The target was a bacterial Activator of Hsp90 ATPase homologue 1/2-like C-terminal domain-containing protein.

Target sequence: MNEYVQGKDVRVQVTVGAPVERAFQVFTEQAHRWWPAPYRIGAGGERTDLVIEPKPGGRWYEVTDDGAECAWGTVLEWDAPHHLALSWAITPAFRPETDGAKASRVDVAFTADGPNRTVVTLVHSGLERHGSGWEQARDALAADGAWPGVLGSYAAVTDAV

Starting nanobody, numbered sequentially along the chain: QVQLVESGGGVVQAGGSLRLSCAASGSTSKMLAMAWYRQAPGNVRRLVAAIFEALGIINYEDSVRGRFTISRDNAENTVSLQMNSLKPEDTAIYYCNVFSKDLRNSPYGESWGQGTQVTVSS

Modelled complex:
Amino acid sequence: MNEYVQGKDVRVQVTVGAPVERAFQVFTEQAHRWWPAPYRIGAGGERTDLVIEPKPGGRWYEVTDDGAECAWGTVLEWDAPHHLALSWAITPAFRPETDGAKASRVDVAFTADGPNRTVVTLVHSGLERHGSGWEQARDALAADGAWPGVLGSYAAVTDAV
Amino acid sequence: QVQLVESGGGVVQAGGSLRLSCAASGSTSKMLAMAWYRQAPGNVRRLVAAIFEALGIINYEDSVRGRFTISRDNAENTVSLQMNSLKPEDTAIYYCNVFSKDLRNSPYGESWGQGTQVTVSS
């Protein structure tokens, strides 16, 4: 059993050497720096930004150098600096999902563990809403190079001086 | 850490083929994602094709879909780009990019090759 699979869900936790405010800020404002360059949903040019709009109903999307946008989802909850929730509007084949009823949910919680240390917990739930292929998508997202690797990259950027 | 060596570039006539290869060295690293990018003169570097090992996904830039094939050689820790039906607009420096994990210390990292020139003559 993969240690990151919890029932239907994926759960990944990392600890970063930053206060909760900075851990939240790096996650939400600097995603293009830590999301690994080849991890793209859209095709085409070089990704120049990965945007999370800081409000409920905001968008979560990638931007390429020609100005094209590829939506990943929306912001469901924004409780800075402790928590955000995002919809995951990406199919089990890892392409944009156009049916919003099929989107799953990503919760990210930021819990202080001392003045310069934050535990960041990501839970990806509702994956069964995507329908056919959702178990395979869950298992792929729980693999070492997916959510764990993405959060590992986030932690490395957050810990950098 | 991971060192990347690209090969296979060169000059070819339009309609021809080339195969690029990118060999990763660094015996304790696991490749998690592998990609080819290209940079034409006066332009920014752009994604051409990528493999996401954990996700089972292969992505292509629209202009190369159906003509280029990215693949991983499971025996030699290499990633290749087969380029068929080449056009003058494919002329660029091609770069290999790898996202990897060091199996000893578990740090994640991203590496780039130095690039290999592809020139397509009309």

Every structure and every effect on binding described here came from computation, not from an experiment.

The first step put methionine in place of Leu32, a residue in the binder's CDR1 that rested against the target's Gly145. For binding, the prediction was unfavorable. The variant had no reliable pose, so the cause was unclear, though a longer, more flexible side chain may have fitted poorly against that loop.

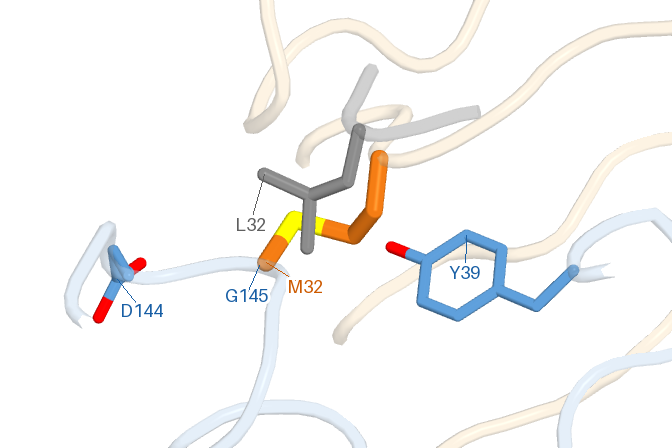
Methionine in place of Leu32, with the old side chain gray, the new one orange, and target residues Tyr39, Asp144 and Gly145 blue. Each close-up shows one of several predicted models, with close polar atoms joined by dashes; the description keeps to bonds found in a majority of the models.

Next came asparagine in place of Phe99, in CDR3, whose ring lay against the target's Pro36, Tyr39, Gly149 and Ser153. This binder was predicted to fall far short of the parent sequence, the best design so far. It could not be placed with confidence. A small polar amide was probably no substitute for a ring bridging a target loop and helix.

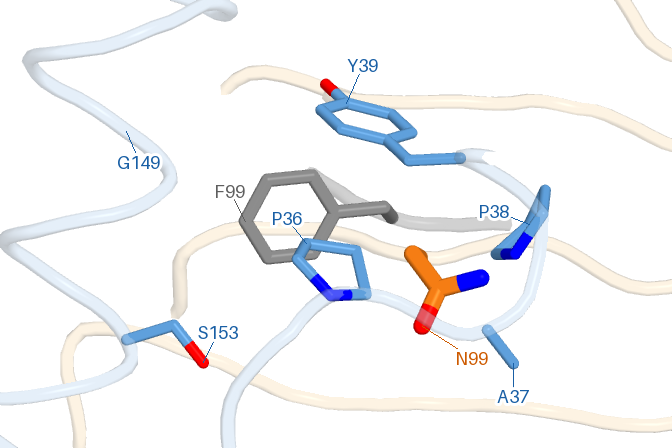
Asparagine in place of Phe99, beside target residues Pro36, Tyr39, Gly149 and Ser153.

The following step tried leucine in place of Ala50, a CDR2 residue with no lasting target contact. Relative to the parent sequence, this made a poorer predicted binder. No dependable pose emerged, but the extra bulk may have crowded the binding face.

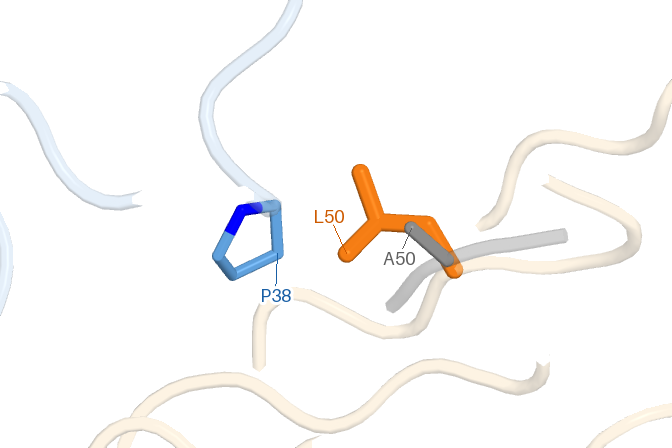
Leucine in place of Ala50, near the target's Pro38.

In CDR1 came leucine in place of Ala33, whose methyl group touched the target's Pro38 and Tyr39. The change shifted predicted binding unfavorably. The pose was uncertain; plausibly, those two rings left room for only a small side chain.

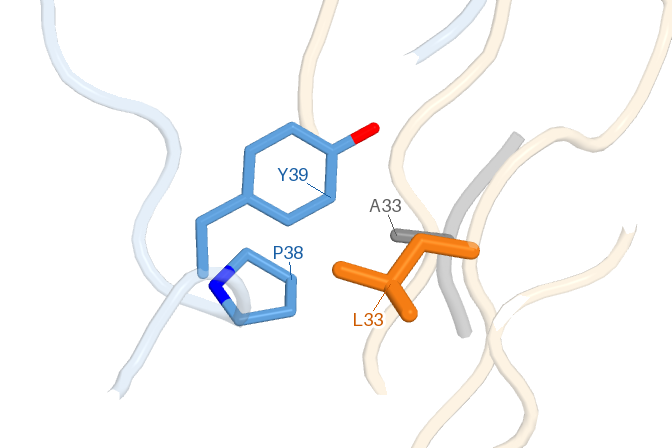
Leucine in place of Ala33, beside the target's Pro38 and Tyr39.

Then came methionine in place of Phe99, the ring between the target's Pro36 and Tyr39 on one side and Gly149 and Ser153 on the other. On this prediction, binding would be much weaker. No convincing complex formed. Since methionine is also hydrophobic, the site seemed to need a flat, rigid shape as well.

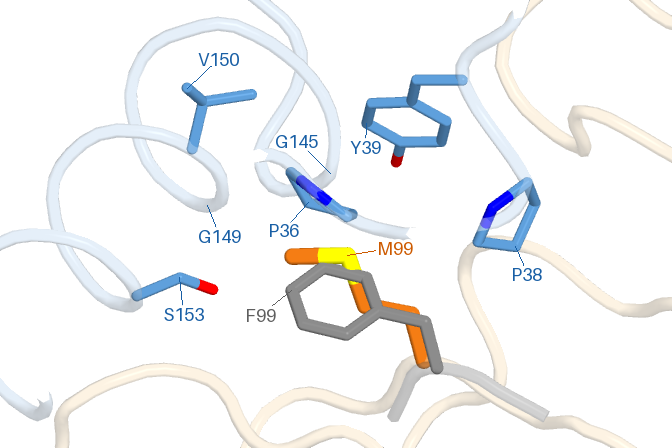
Methionine in place of Phe99, among target residues including Pro36, Tyr39, Gly149 and Ser153.

Another CDR3 step put tyrosine in place of Lys101, which formed a salt bridge with the target's Asp144. The computed effect on binding was unfavorable. The new contacts could not be established, but the loss of a positive partner for the aspartate was a likely cost.

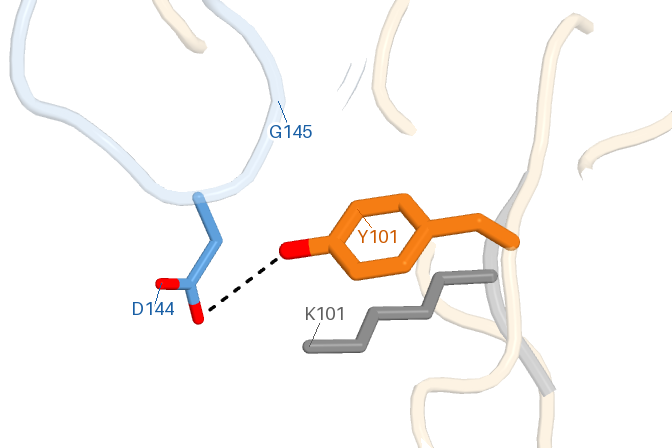
Tyrosine in place of Lys101, near the target's Asp144 and Gly145.

In CDR2 came valine in place of Ile57, which leaned on the target's Phe94. The binder carrying it roughly matched the parent sequence in predicted binding, and the change was not kept. Valine made no consistent target contact, suggesting that touching Phe94 from here contributed little.

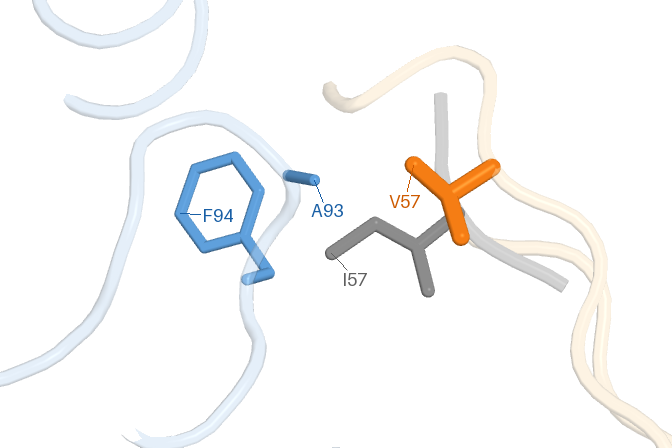
Valine in place of Ile57, near the target's Ala93 and Phe94.

The next change was asparagine in place of Tyr108, a CDR3 residue that hydrogen-bonded to the target's Asp144 and covered Pro148, Gly149 and Gly152. Relative to the parent sequence, this made a far poorer binder in the model. There was no trustworthy pose. Asparagine presumably gave up the ring's contacts with nothing, in this sequence, to compensate.

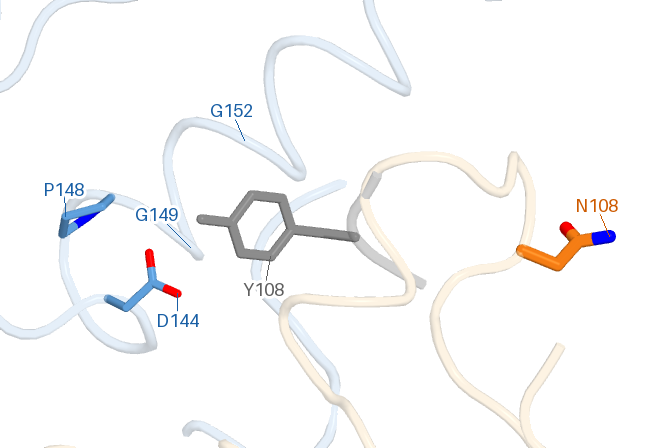
Asparagine in place of Tyr108, laid onto the earlier design's pose with target residues Asp144, Pro148, Gly149 and Gly152.

Then came alanine in place of Leu32, the binder's contact with the target's Gly145. It left predicted binding about where it was, and the parent sequence stood. Alanine still reached Gly145, while the binder's Tyr108 gained packing against Asp144 and Gly145 and lost it against Gly152. Leucine's bulk therefore seemed dispensable.

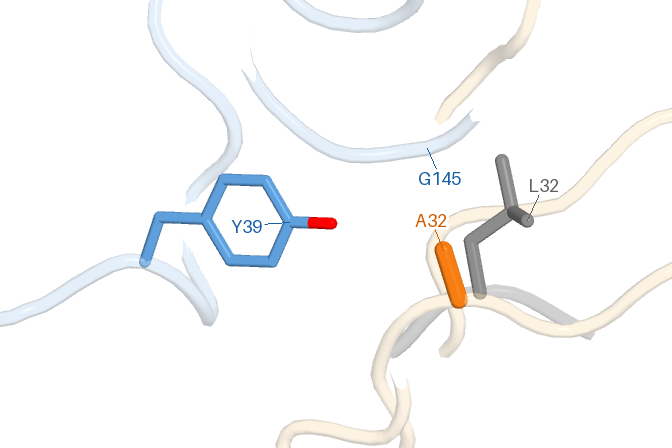
Alanine in place of Leu32, beside the target's Tyr39 and Gly145.

The next step put serine in place of Ala54, a CDR2 residue that also touched the target's Gly145. On this prediction, binding would be stronger, and Ser54 joined the parent sequence. The serine settled against the target's Ala143. A small hydroxyl may have suited the exposed backbone of this loop, although no hydrogen bond was evident at this stage.

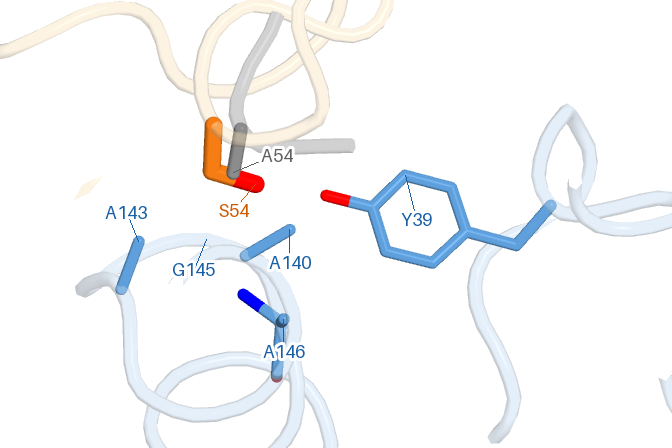
Serine in place of Ala54, near target residues including Ala140, Ala143 and Gly145.

In CDR3 came arginine in place of Pro107, which had no persistent contact with the target. The predicted effect on binding was favorable, and Arg107 was carried forward. The arginine made no persistent contact either, so contacts did not explain the gain. Removing proline's constraint on the backbone was one possibility.

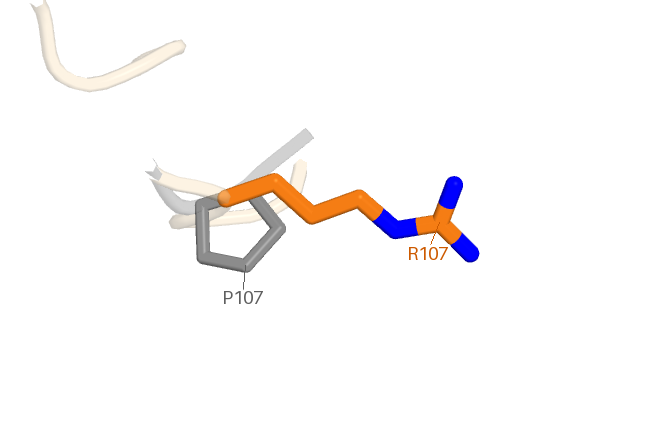
Arginine in place of Pro107, with no target residue close enough to be drawn.

Next was aspartate in place of Glu110, a CDR3 residue that lay against the target's Pro36 and hydrogen-bonded to the backbone of Ala37. This binder was predicted to underperform the parent sequence. Aspartate only grazed those two residues. Elsewhere, the binder's Ala33 and Arg46 picked up the target's Pro38 and Gly45, respectively, while Leu32 lost Asp144. With the same charge but one carbon fewer, aspartate was probably too short for the hydrogen bond.

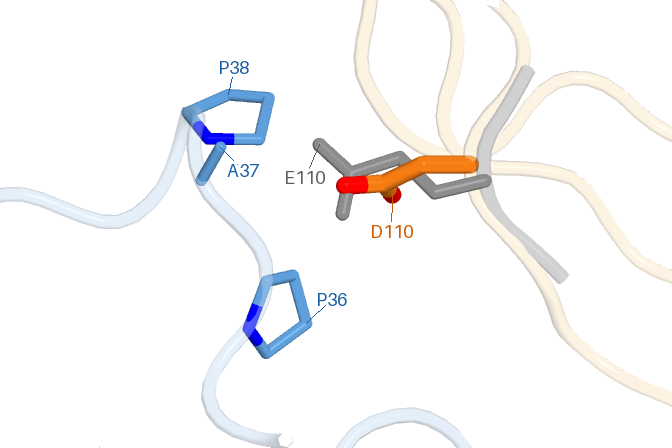
Aspartate in place of Glu110, beside the target's Pro36, Ala37 and Pro38.

Then came glycine in place of Tyr108, whose ring at this point rested on the target's Pro148, Gly149 and Gly152. Relative to the parent sequence, this made a far better predicted binder, and Gly108 was kept. Its backbone hydrogen-bonded directly to the backbone of Gly152. The neighboring Arg107 now reached the target too, hydrogen-bonding to the backbone of Thr15 and lying across Ala155 and Ala156.

Glycine's small size and flexibility probably let CDR3 lie close along the target's helix. Asparagine may have been unable to do that, but it had been tried before Ser54 and Arg107 were present, so the two steps were not directly comparable.

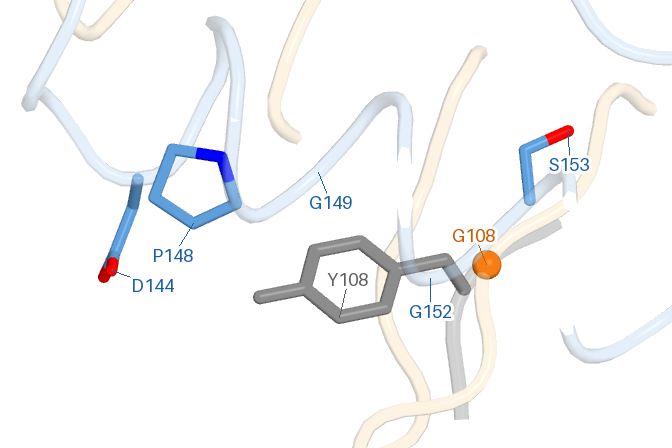
Glycine in place of Tyr108, beside target residues including Pro148, Gly149 and Gly152.

The following step put tyrosine in place of Leu32, which now touched the target's Asp144 and Gly145. In the parent sequence, this shifted computed binding sharply for the worse. Tyrosine kept both contacts and added Gly149, and the binder's Arg46 gained Gly45. However, the binder's Ala35 lost the target's Pro38, and Ser54 lost Ala143. The ring may have wedged the surfaces apart, consistent with a position that tolerated alanine but not the longer methionine.

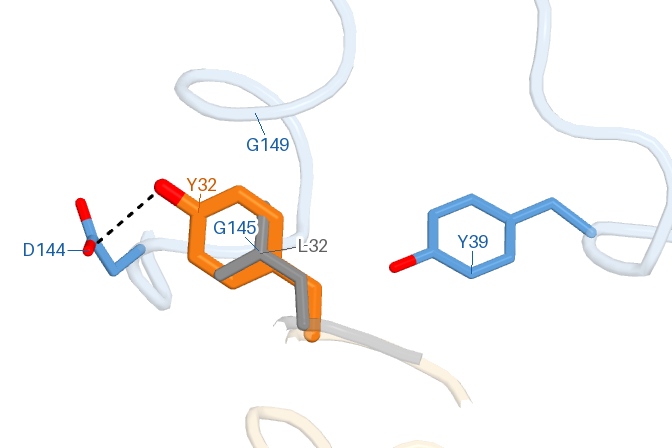
Tyrosine in place of Leu32, among the target's Tyr39, Asp144, Gly145 and Gly149.

Next came tyrosine in place of Glu110, which touched the target's Pro36 and Ala37 and hydrogen-bonded to the latter's backbone. On this prediction, binding would be much weaker. Tyrosine preserved those interactions and added Pro38, but the binder's Ala33 and Ala35 lost their contacts with Tyr39 and Pro38, respectively. The position seemed to need glutamate's reach without the bulk of a ring.

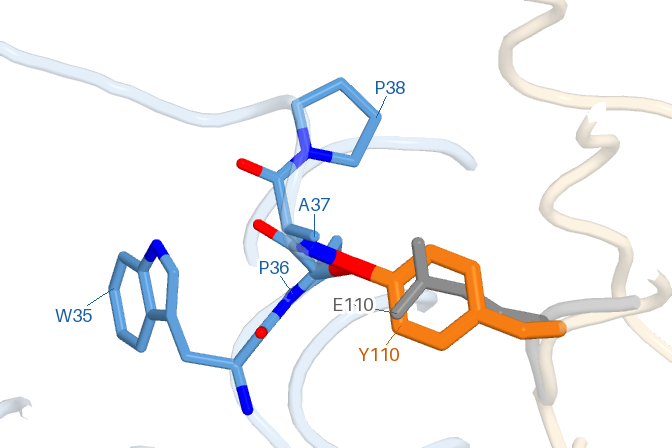
Tyrosine in place of Glu110, beside the target's Trp35, Pro36, Ala37 and Pro38.

Then came glycine in place of Arg107, which by now hydrogen-bonded to the target's Thr15 backbone, lay over Ala155 and Ala156, and formed a salt bridge with Asp159. The predicted effect on binding was strongly unfavorable. No reliable pose remained. Glycine could supply none of those side-chain interactions, suggesting that the arginine had become an anchor.

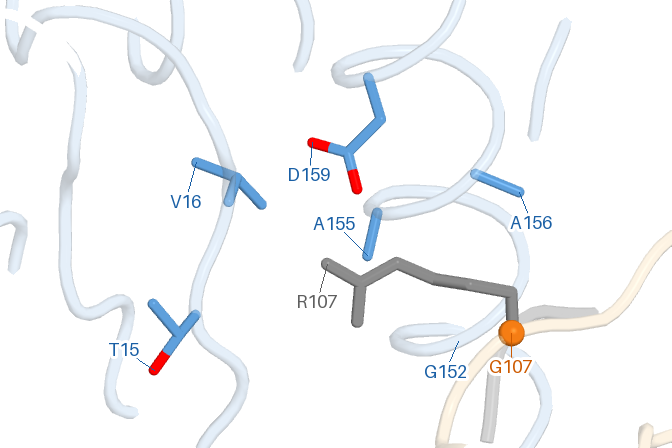
Glycine in place of Arg107, near target residues including Thr15, Ala155, Ala156 and Asp159.

Another step put tyrosine in place of Phe99, still seated against the target's Pro36, Tyr39, Gly149 and Ser153. The binder carrying it was predicted to do far worse than the parent sequence. Its pose was unresolved. The only addition was a hydroxyl, which may have found neither room nor a partner in a site closely fitted to phenylalanine.

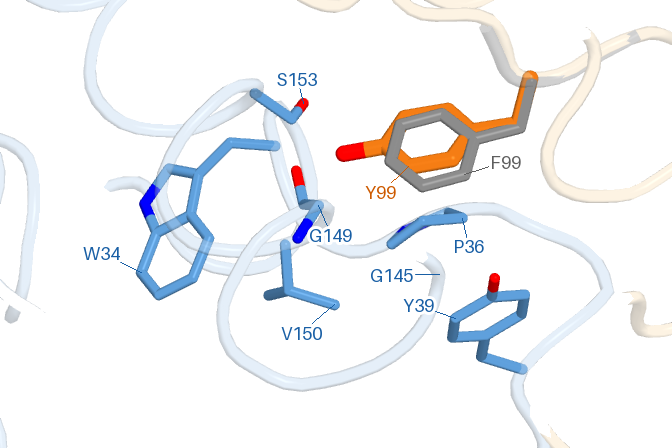
Tyrosine in place of Phe99, laid onto the earlier design's pose with target residues including Pro36, Tyr39, Gly149 and Ser153.

The best design overall carried serine in place of Ala54, arginine in place of Pro107 and glycine in place of Tyr108. It was predicted to bind far better than the starting nanobody, and its interface was modelled with confidence.

Final sequence: QVQLVESGGGVVQAGGSLRLSCAASGSTSKMLAMAWYRQAPGNVRRLVAAIFESLGIINYEDSVRGRFTISRDNAENTVSLQMNSLKPEDTAIYYCNVFSKDLRNSRGGESWGQGTQVTVSS

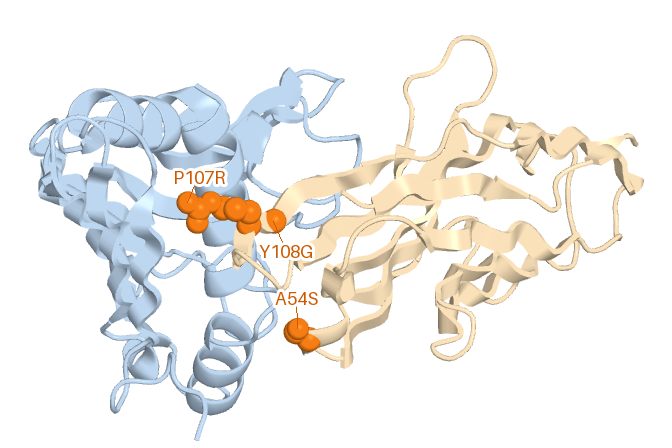
The whole final complex, with the target pale blue, the binder pale orange, and the side chains that differ from the start as orange spheres.

What, then, did this target want? The predictions favored phenylalanine at binder position 99, between the target's Pro36 to Tyr39 loop and the helix bearing Gly149 and Ser153. Along that helix, they favored glycine at 108 for a close backbone approach, paired with arginine at 107 to reach Thr15 and Asp159. They also favored lysine at 101 opposite Asp144, glutamate at 110 to reach the Ala37 backbone, and serine at 54, which in the final model hydrogen-bonded to the backbone of Gly145. The binder's Phe52 against Pro38 and Tyr39, and its salt bridges from Lys30 to Asp144 and Arg46 to Asp65, completed much of the interface but went untested.

The predictions argued against enlarging binder residues 32, 33 and 50, shortening or adding a ring at 110, and giving up the basic side chains at 101 and 107. At 99, even a close relative of phenylalanine was disfavored. Overall, they favored small residues where the surfaces came close, with long, charged side chains reaching out to polar partners.